The binder covered a patch on the fused DSP-PTPase phosphatase/NAD kinase-like protein from Kordiimonas sp. that consisted of an exposed β-strand with helical surface on either side. The structures and binding outcomes described here are computational predictions, and none came from an assay.

Target sequence: MKWLLVICAVLFTANASLAQQSLPPLEVPNVRQPAPNLITGGHPTRSDLEALKDTGVTTLINLQGLEESSLDEAAIADELGLRYIALPVTSRNDLTFENAEKLDAALKLAEGPTFLHCASGNRVGALMALRAFHVQKMSPSEAMKVGAEAGLTSLTSTVDELISNAREEK

Starting binder, a 67-residue minibinder: MIYLIEVGKIKNKKELFELFKEVFKKLKKNGNSRFGLYIKDGKLYVLSTNKEQALKAAEIIKRLKKK

Predicted starting complex, target first:
């Protein structure tokens, strides 16, 4: 049986969550699925975007900035009929609770299966941890777990410090 | 609160590319992210959690689109 037929069957059941089927082969770095309707990772190729669409993804949220050559992705998303949200988080100075609120707003606008990405997936994981703490009111330890599940690795100490500092100012 | 402000339609891929380039150039020059961009059904929106940021970003984008 060709994989093409399996993809068609998945599309017929696309009103179900992505959790009903394993992810297709992707070239996305640091790929995770922290929730049934959320895939996280680094920068996708065009082929990755096509595969994600075929799996049932309806929204892209891109945290990359101009210098990361993400401009063609918006055009590809529009061509593929995907919703596209650009929410640049270009440096550690952009790891803020305000940007976590903007990410929360973007996830609510998505209303369906979503691919959330940056260059390597680390800023995604960082902002997901900040959102868990600041918006979802999770404890610091639970917020760090949410971050790790969403791709937080190299920015772990940065996020931990930001959360700790916010608690101490209270 | 989520503020979405429609700022126009996307005429073609070339306009979209140039608009994103100019908008994010202005964002970088100011040293912070003041807004997000949202595209649905060929329409462009400003996204923000702050009303004043959304209105100001929408003004900038509308001016760029008129050029």
């Amino acid at each position: 049986m060709k994989w093409l037929l399996v993809i068609c069957a998945v599309l017929f059941t696309a009103n179900a969550s992505l959790a009903q089927q394993s992810l297709p082969p992707l070239e996305v770095p640091n790929v995770r699925q922290p929730a049934p309707n959320l895939i996280t990772g680094g920068h996708p190729t065009r082929s990755d975007l096509e595969a994600l669409k075929d799996t049932g993804v309806t929204t892209l949220i891109n945290l990359q900035g101009l210098e990361e050559s993400s401009l063609d992705e918006a055009a590809i998303a529009d061509e593929l009929g995907l919703r596209y949200i650009a929410l640049p988080v270009t440096s550690r100075n952009d790891l803020t609770f305000e940007n976590a609120e903007k990410l929360d707003a973007a996830l609510k606008l998505a209303e369906g299966p979503t691919f959330l990405h940056c260059a390597s997936g680390n800023r995604v994981g960082a902002l997901m941890a900040l959102r868990a703490f600041h918006v979802q009111k999770m404890s610091p330890s639970e917020a760090m777990k949410v971050g790790a599940e969403a791709g937080l690795t190299s920015l772990t100490s940065t996020v931990d410090e930001l959360i700790s500092n916010a608690r101490e100012e209270k | 609160m989520i503020y979405l402000i429609e700022v126009g339609k996307i005429k073609n891929k070339k306009e979209l590319f140039e608009l994103f380039k100019e908008v994010f150039k202005k964002l970088k020059k100011n040293g912070n992210s003041r807004f997000g961009l949202y595209i649905k059904d060929g329409k462009l929106y400003v996204l923000s959690t702050n009303k004043e940021q959304a209105l100001k970003a929408a003004e900038i984008i509308k001016r760029l689109k008129k050029k």

The binder's second strand paired with the target's strand, forming backbone hydrogen bonds from Leu37 to target Ala86 and from Ile39 to target Tyr84. On one side, the binder's first helix laid Leu16, Phe17, Phe20 and Phe24 across a surface that included target Leu71, Ala74, Ala75 and Pro88. On the other, binder Ile2, Leu4 and Leu47 met the target helix bearing Ala105 and Leu109. Each step changed the incumbent, the best design up to that point, and was judged against it.

## Step 1: positions 2 and 39

Following I2V and I39L, predicted binding to the target was enhanced. In the binder's N-terminal loop, Val2 touched target Ala105 as isoleucine had. On the pairing strand, Leu39 kept the backbone bond to target Tyr84, while its side-chain contact shifted from Tyr84 to Asp78. Leucine branches farther from the backbone and may have fitted better, although neither change was tested alone. Both were carried forward.

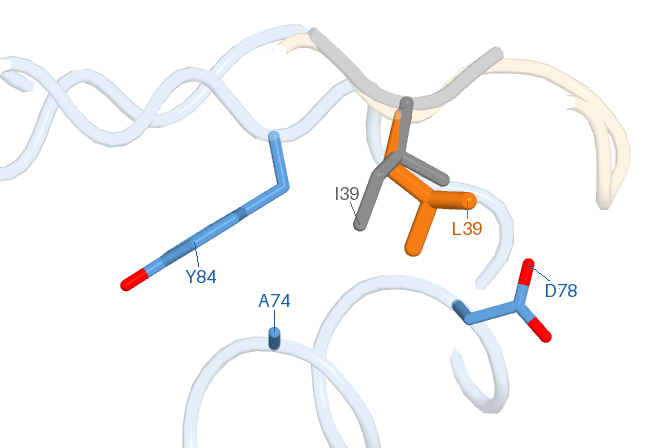
I39L beside target Ala74, Asp78 and Tyr84, with the old side chain gray, the new one orange and target residues blue. Each close-up shows one of several predicted models, with close polar atoms joined by dashes; a bond that most other predictions lack is treated as absent in the text.

## Step 2: positions 21 and 39

With K21R and L39V, the binder's engagement was predicted to be severely impaired. Helical Lys21 had rested against target Leu71, and Leu39 against target Asp78, but the variant could not be placed reliably. Arginine preserves the charge, whereas valine shortens the side chain, so lost reach at position 39 was a plausible cause.

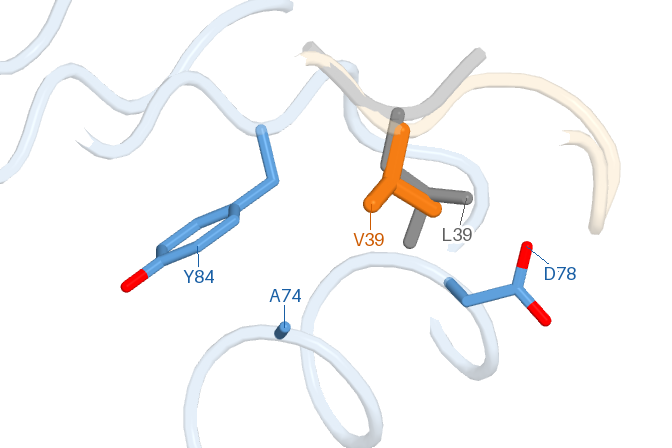
L39V with target Ala74, Asp78 and Tyr84.

## Step 3: positions 17 and 24

The computed binding call for F17L and F24Y was a loss. Phe17 had lain against target Leu71, whereas Leu17 only grazed target Asp72. Tyr24 kept target Leu66 and reached Glu67 but left Ala86 and Pro88, a nonpolar spot that may suit a hydroxyl poorly. Binder Phe20 gained target Leu66, but binder Lys21 lost its Leu71 contact and Lys28 its salt bridge to target Glu67.

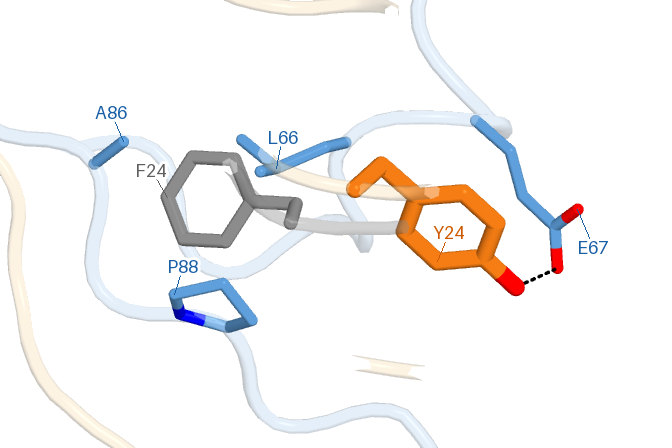
F24Y among target Leu66, Glu67, Ala86 and Pro88.

## Step 4: positions 21, 37, 39 and 40

For the binder carrying K21N, L37M, L39I and K40V, modelled association was strongly disfavored relative to the incumbent. No dependable complex emerged. Asparagine shortened the side chain that had met target Leu71, and the other changes rewrote the strand facing target Arg83 to Ala86. Isoleucine at 39 had been accommodated in the starting design, so it was unlikely to be the whole explanation.

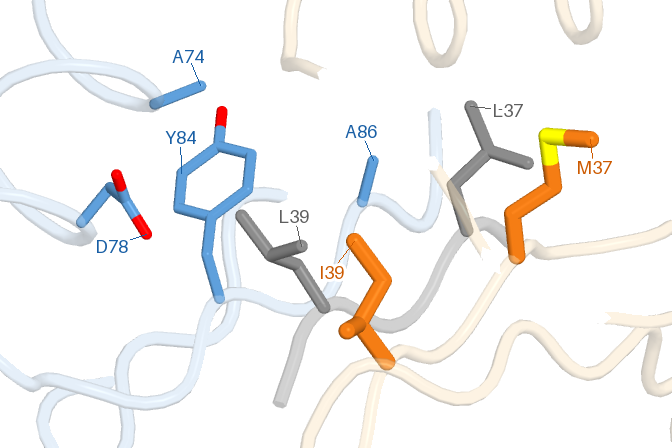
L39I and L37M near target Ala74, Asp78, Tyr84 and Ala86.

## Step 5: positions 13 and 16

The K13H and L16Y mutant was classified as sharply reducing predicted affinity, and its position on the target was uncertain. In the binder's first helix, Lys13 had touched target Ala75 and formed a salt bridge with Glu79, which the shorter, mostly neutral histidine would struggle to keep. Leu16 had sat on target Ala74 and Ala75, where tyrosine may have been too bulky.

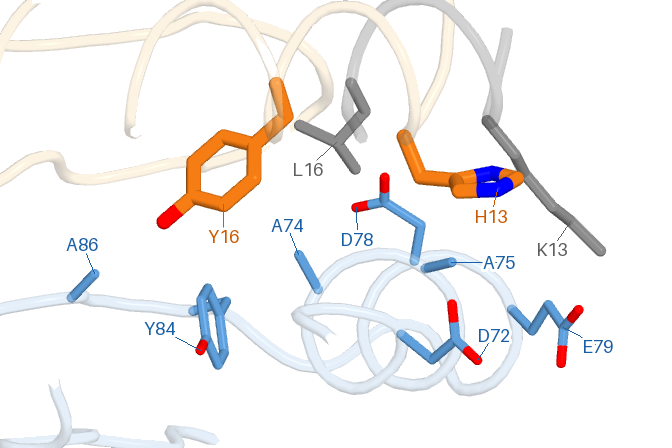
L16Y and K13H near target Asp72, Ala74, Ala75 and Glu79.

## Step 6: positions 21 and 39

The sequence containing K21Y and L39H was predicted to bind far more loosely. A rigid ring replaced the flexible lysine at target Leu71, and a polar ring replaced the leucine beside target Asp78. Either might have fitted badly, but without a credible complex the cause stayed open.

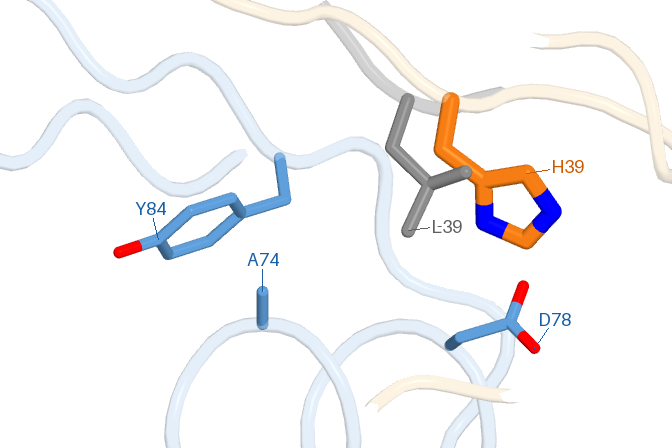
L39H laid onto the earlier design's pose, with target Ala74, Asp78 and Tyr84.

## Step 7: positions 2 and 40

Following V2P and K40S, predicted binding was essentially unaltered. Pro2 maintained the loop's contact with target Ala105. Lys40 had leaned on target Arg83 despite their like charges, and Ser40 removed that repulsion along with most of the contact. The two effects may have cancelled. The incumbent was retained.

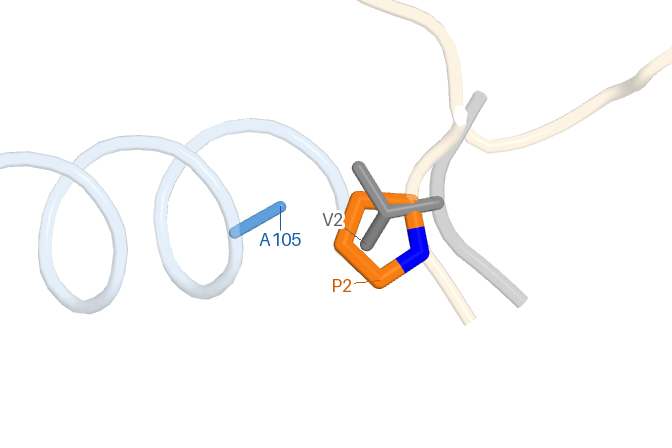
V2P beside target Ala105.

## Step 8: positions 16, 17, 36 and 47

With L16M, F17Q, G36T and L47V, engagement was expected to be badly impaired, and no reliable arrangement was found. The changes altered the helix's hydrophobic contacts with target Leu71, Ala74 and Ala75, and shortened the third-strand residue that reached target Ala106 and Leu109. Threonine also added bulk where Gly36 had skimmed target Ala86 and Leu87, possibly crowding the paired strands.

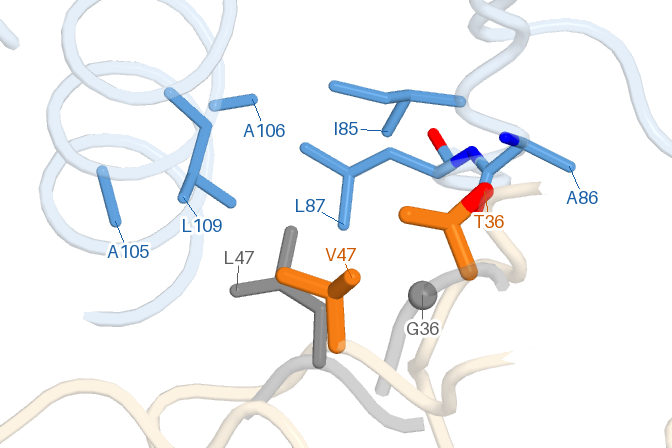
G36T and L47V laid onto the earlier design's pose, with target Ala86, Leu87, Ala106 and Leu109.

## Step 9: positions 21, 33, 34 and 49

The computed call for K21V, S33N, R34D and T49K was a large loss, with no trustworthy placement. Binder Lys21 had touched target Leu71, and Ser33 had lacked a steady partner. In the loops, Arg34 had made a hydrogen bond involving backbone with target Lys102, and Thr49 had contacted Glu101 and Lys102. Aspartate near target Glu98 and Glu101, or lysine near Lys102, could have introduced repulsion.

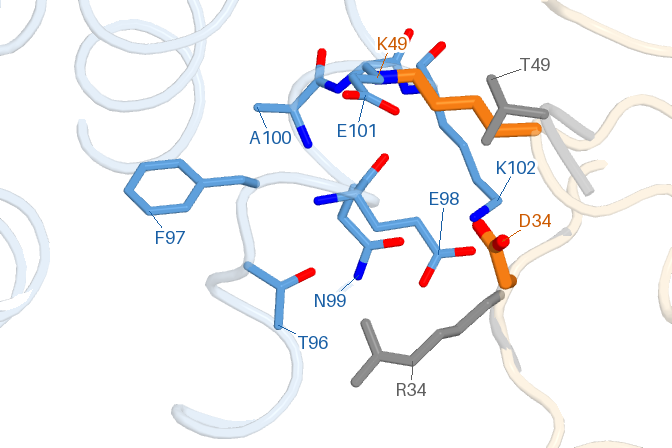
R34D and T49K laid onto the earlier design's pose, with target Glu98, Glu101 and Lys102.

## Step 10: positions 13 and 24

For the binder carrying K13M and F24I, predicted association fell far below the incumbent's, and the complex was left undefined. Methionine could not reproduce Lys13's salt bridge to target Glu79. Isoleucine lacked the broad ring with which Phe24 had spanned target Leu66, Ala86 and Pro88. As in step 3, replacing Phe24 accompanied a decline, though again with a second change present.

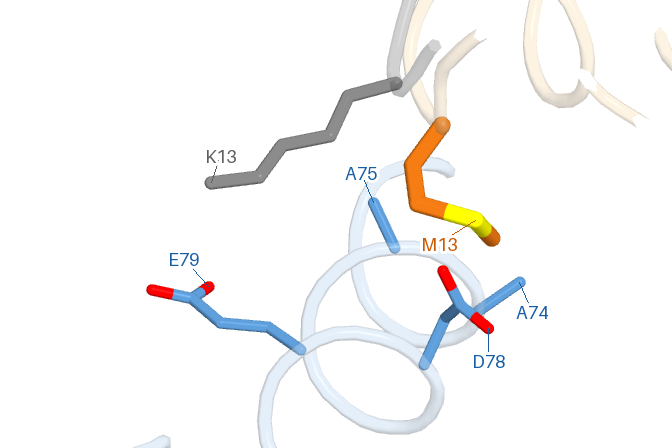
K13M laid onto the earlier design's pose, with target Ala74, Ala75, Asp78 and Glu79.

## Step 11: positions 40 and 47

The K40L and L47N mutant was classed as greatly lowering modelled affinity, with no convincing bound structure. Leucine removed the positive charge beside target Arg83, a loss that had appeared tolerable in step 7. Suspicion therefore fell more on Asn47, which offered a polar amide to the nonpolar target Ala106 and Leu109.

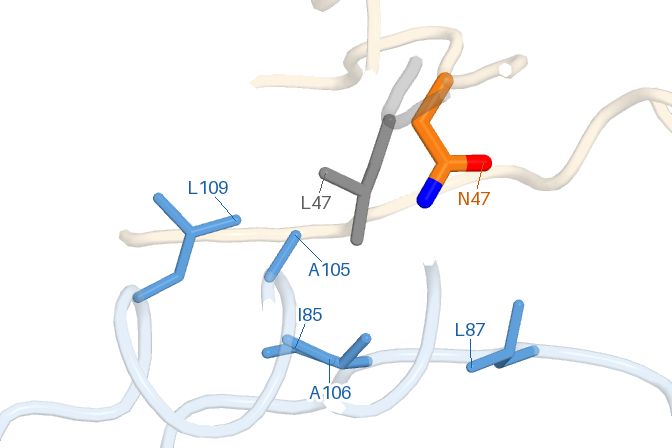
L47N near target Ile85, Leu87, Ala106 and Leu109.

## Step 12: positions 28 and 39

The sequence containing K28R and L39F bound more loosely in the prediction. The helical residue at 28 switched its salt bridge from target Glu67 to Asp94. Phe39 preserved both the contact with target Asp78 and the backbone bond to Tyr84. Since little was visibly lost, the contacts did not explain the decline.

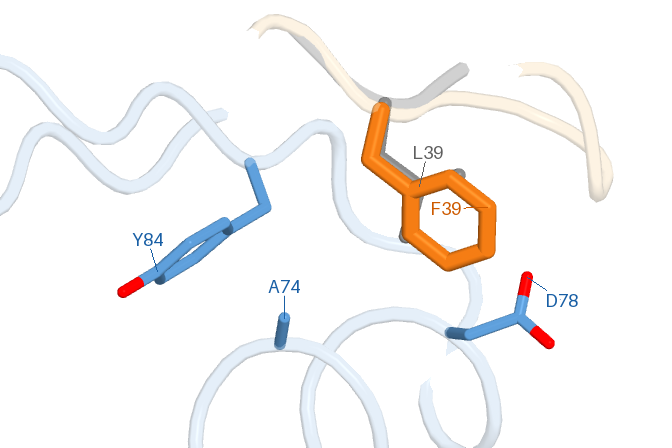
L39F with target Ala74, Asp78 and Tyr84.

## Step 13: positions 16 and 49

Following L16V and T49W, computed binding was greatly reduced, and the binder had no well-defined position. Valine, a poor helix former, replaced the leucine over target Ala74 and Ala75. Tryptophan put a large ring where the small Thr49 had fitted against target Glu101 and Lys102, and may have crowded that helix.

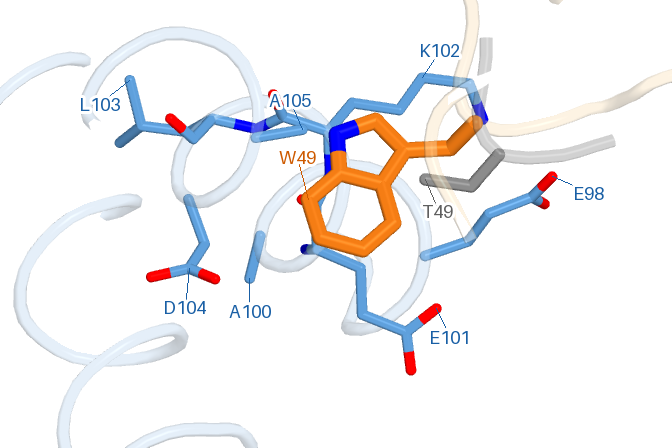
T49W laid onto the earlier design's pose, with target Glu98, Glu101, Lys102 and Ala105.

## Step 14: positions 2, 21, 34 and 38

With V2S, K21W, R34Q and Y38I, engagement was predicted to be heavily impaired. The changes put a polar group at target Ala105, added bulk at Leu71, removed a positive charge near the acidic Glu98 and Glu101, and took away the ring covering Arg83 and Ile85. No reliable model of the complex was available to separate these effects.

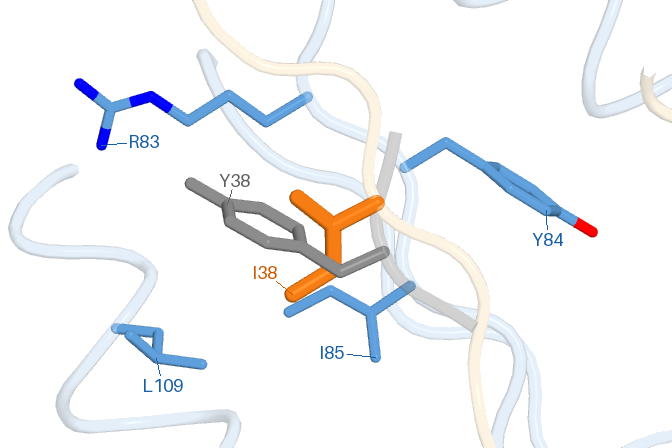
Y38I laid onto the earlier design's pose, with target Arg83, Tyr84, Ile85 and Leu109.

## Step 15: positions 34, 37, 40 and 47

The modelled call for R34S, L37M, K40Q and L47R was a steep loss, leaving the binding geometry unresolved. The first three changed residues that had met target Lys102, Ala86 and Arg83, respectively. Arg47 brought a charge to target Ala106 and Leu109. Together with step 11, this suggested that the spot needed a hydrophobic partner.

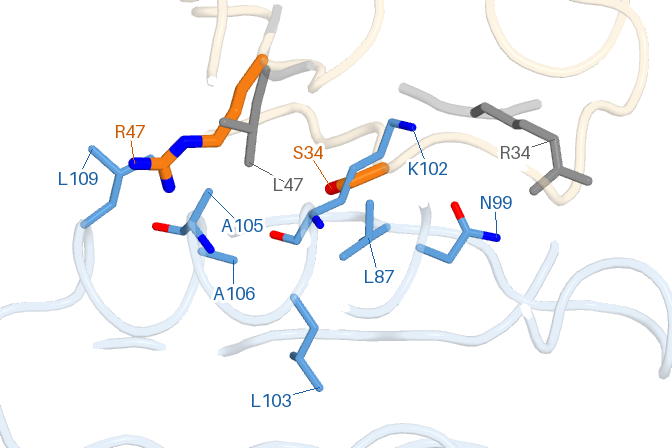
R34S and L47R laid onto the earlier design's pose, with target Lys102, Ala106 and Leu109.

## Step 16: positions 16, 21, 35 and 41

For the binder carrying L16S, K21R, F35T and D41Q, predicted association was strongly favored over the incumbent. Ser16 exchanged leucine's contacts with target Ala74 and Ala75 for a hydrogen bond to Asp72. Binder Arg21 and Phe17 left target Leu71 for Leu66, which binder Phe20 also reached, suggesting that the helix had settled differently.

On the strand, Phe35 had brushed target Ala86, Leu87, Pro88 and Lys102, and Thr35 brushed only Lys102. Loop residue Asp41 had lacked a steady partner, whereas Gln41 lightly met target Asp78, perhaps because it carried no repelling charge. Binder Ser33 gained a hydrogen bond to target Glu98, while the Lys28 salt bridge and Arg34's bond to target Lys102 were lost.

No single change could be credited, and all four were carried forward. The presence of K21R here made L39V the likelier source of trouble in step 2.

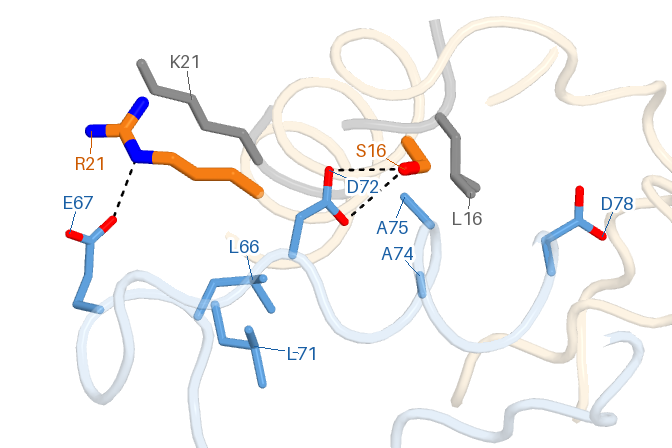
L16S and K21R with target Leu66, Leu71, Asp72, Ala74 and Ala75.

## Step 17: positions 34, 35, 39 and 47

The R34H, T35Y, L39I and L47I mutant was classified as markedly reducing predicted affinity, without a dependable complex. In the new incumbent, Arg34 formed salt bridges with target Glu98 and Glu101, which histidine was unlikely to sustain. Tyr35 restored bulk near target Lys102. The isoleucines reshaped contacts with target Ala74 and Asp78 at position 39, and with Ala106 and Leu109 at position 47.

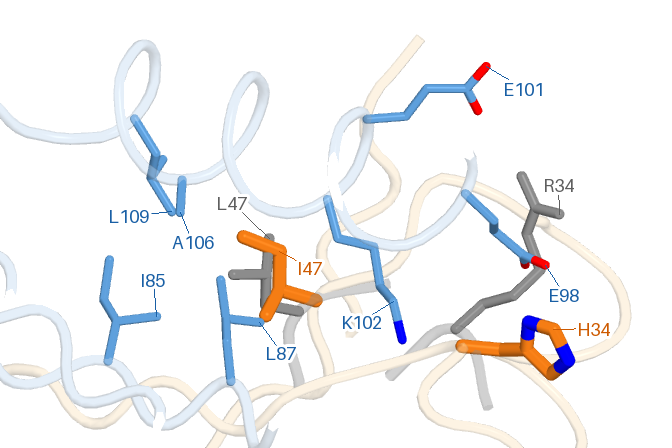
R34H and L47I with target Glu98, Glu101, Ala106 and Leu109.

## Step 18: positions 36 and 39

The sequence containing G36I and L39V was expected to bind much more loosely and could not be positioned with confidence. Isoleucine may have crowded target Ala86 and Leu87, which glycine had only skimmed, echoing step 8. Valine may have fallen short of target Ala74 and Asp78, echoing step 2.

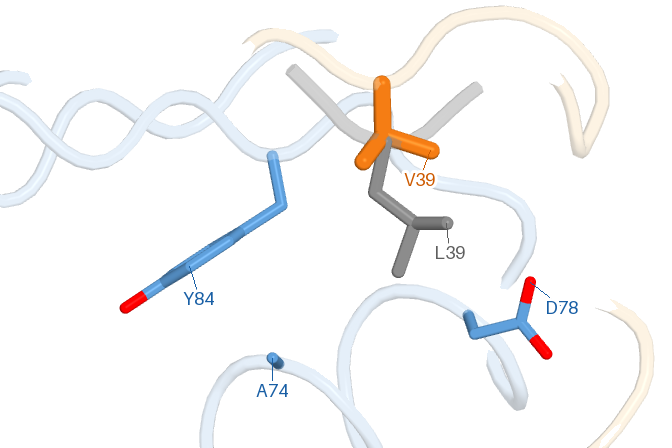
L39V beside target Ala74, Asp78 and Tyr84.

## Step 19: positions 38 and 40

Following Y38M and K40F, predicted binding was enhanced. Met38 kept tyrosine's contacts with target Arg83 and Ile85. Phe40 removed the like charge beside Arg83 and lay against both that residue and target Leu82. Unlike the serine of step 7, an aromatic ring could relieve repulsion while preserving contact, although Met38 may also have contributed.

Elsewhere, binder Val2 gained target Leu109, Gln41 made a hydrogen bond involving backbone with target Asp78, and Leu47 traded target Ala106 for Ile85. Both changes were kept.

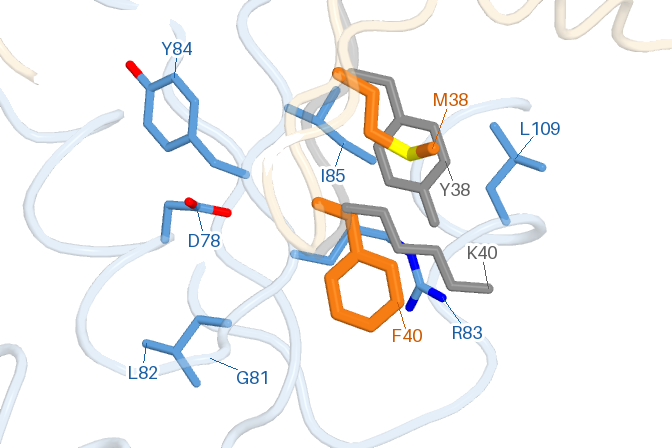
Y38M and K40F with target Leu82, Arg83, Tyr84 and Ile85.

## What the target asked of a binder

The best design overall came from step 19 and combined I2V, L16S, K21R, F35T, Y38M, I39L, K40F and D41Q. It was predicted to bind far better than the start, with a confidently modelled interface.

Final binder: MVYLIEVGKIKNKKESFELFREVFKKLKKNGNSRTGLMLFQGKLYVLSTNKEQALKAAEIIKRLKKK

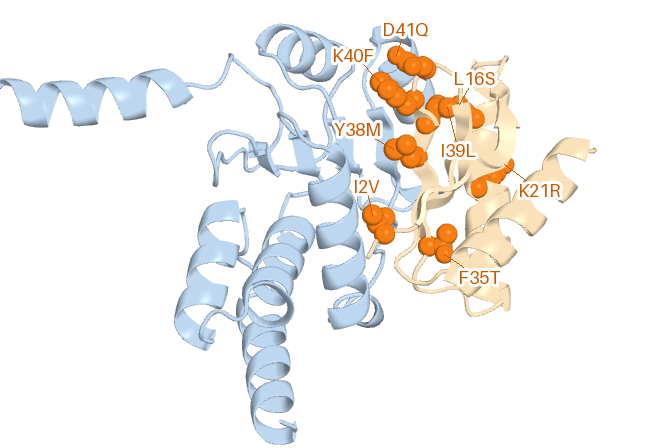
The final complex, with the target pale blue, the binder pale orange and the side chains that differ from the start as orange spheres.

Because changes always came in groups, the preferences at individual positions remained inferences. The predictions favored a central strand pairing, from binder Leu37 and Leu39 to target Ala86 and Tyr84. Along that strand, they favored glycine at 36, leucine at 39, and uncharged, hydrophobic side chains over target Arg83, as in Met38 with Phe40.

They also favored hydrophobic cover on both flanks. Binder Phe17, Phe20 and Phe24 covered the surface around target Leu66, Ala86 and Pro88, while Val2, Leu4 and Leu47 gathered around target Leu109. At the acidic rim, the preferred design offered hydrogen-bond donors and positive charges: Ser16 to target Asp72, Arg21 to Glu67, Ser33 to Glu98, and Arg34 to Glu98 and Glu101.

The predictions argued against adding a side chain at 36, placing valine or a ring at 39, replacing Phe17 or Phe24, removing the positive charge at 34, putting polar or charged groups at 47, and introducing large side chains at 49.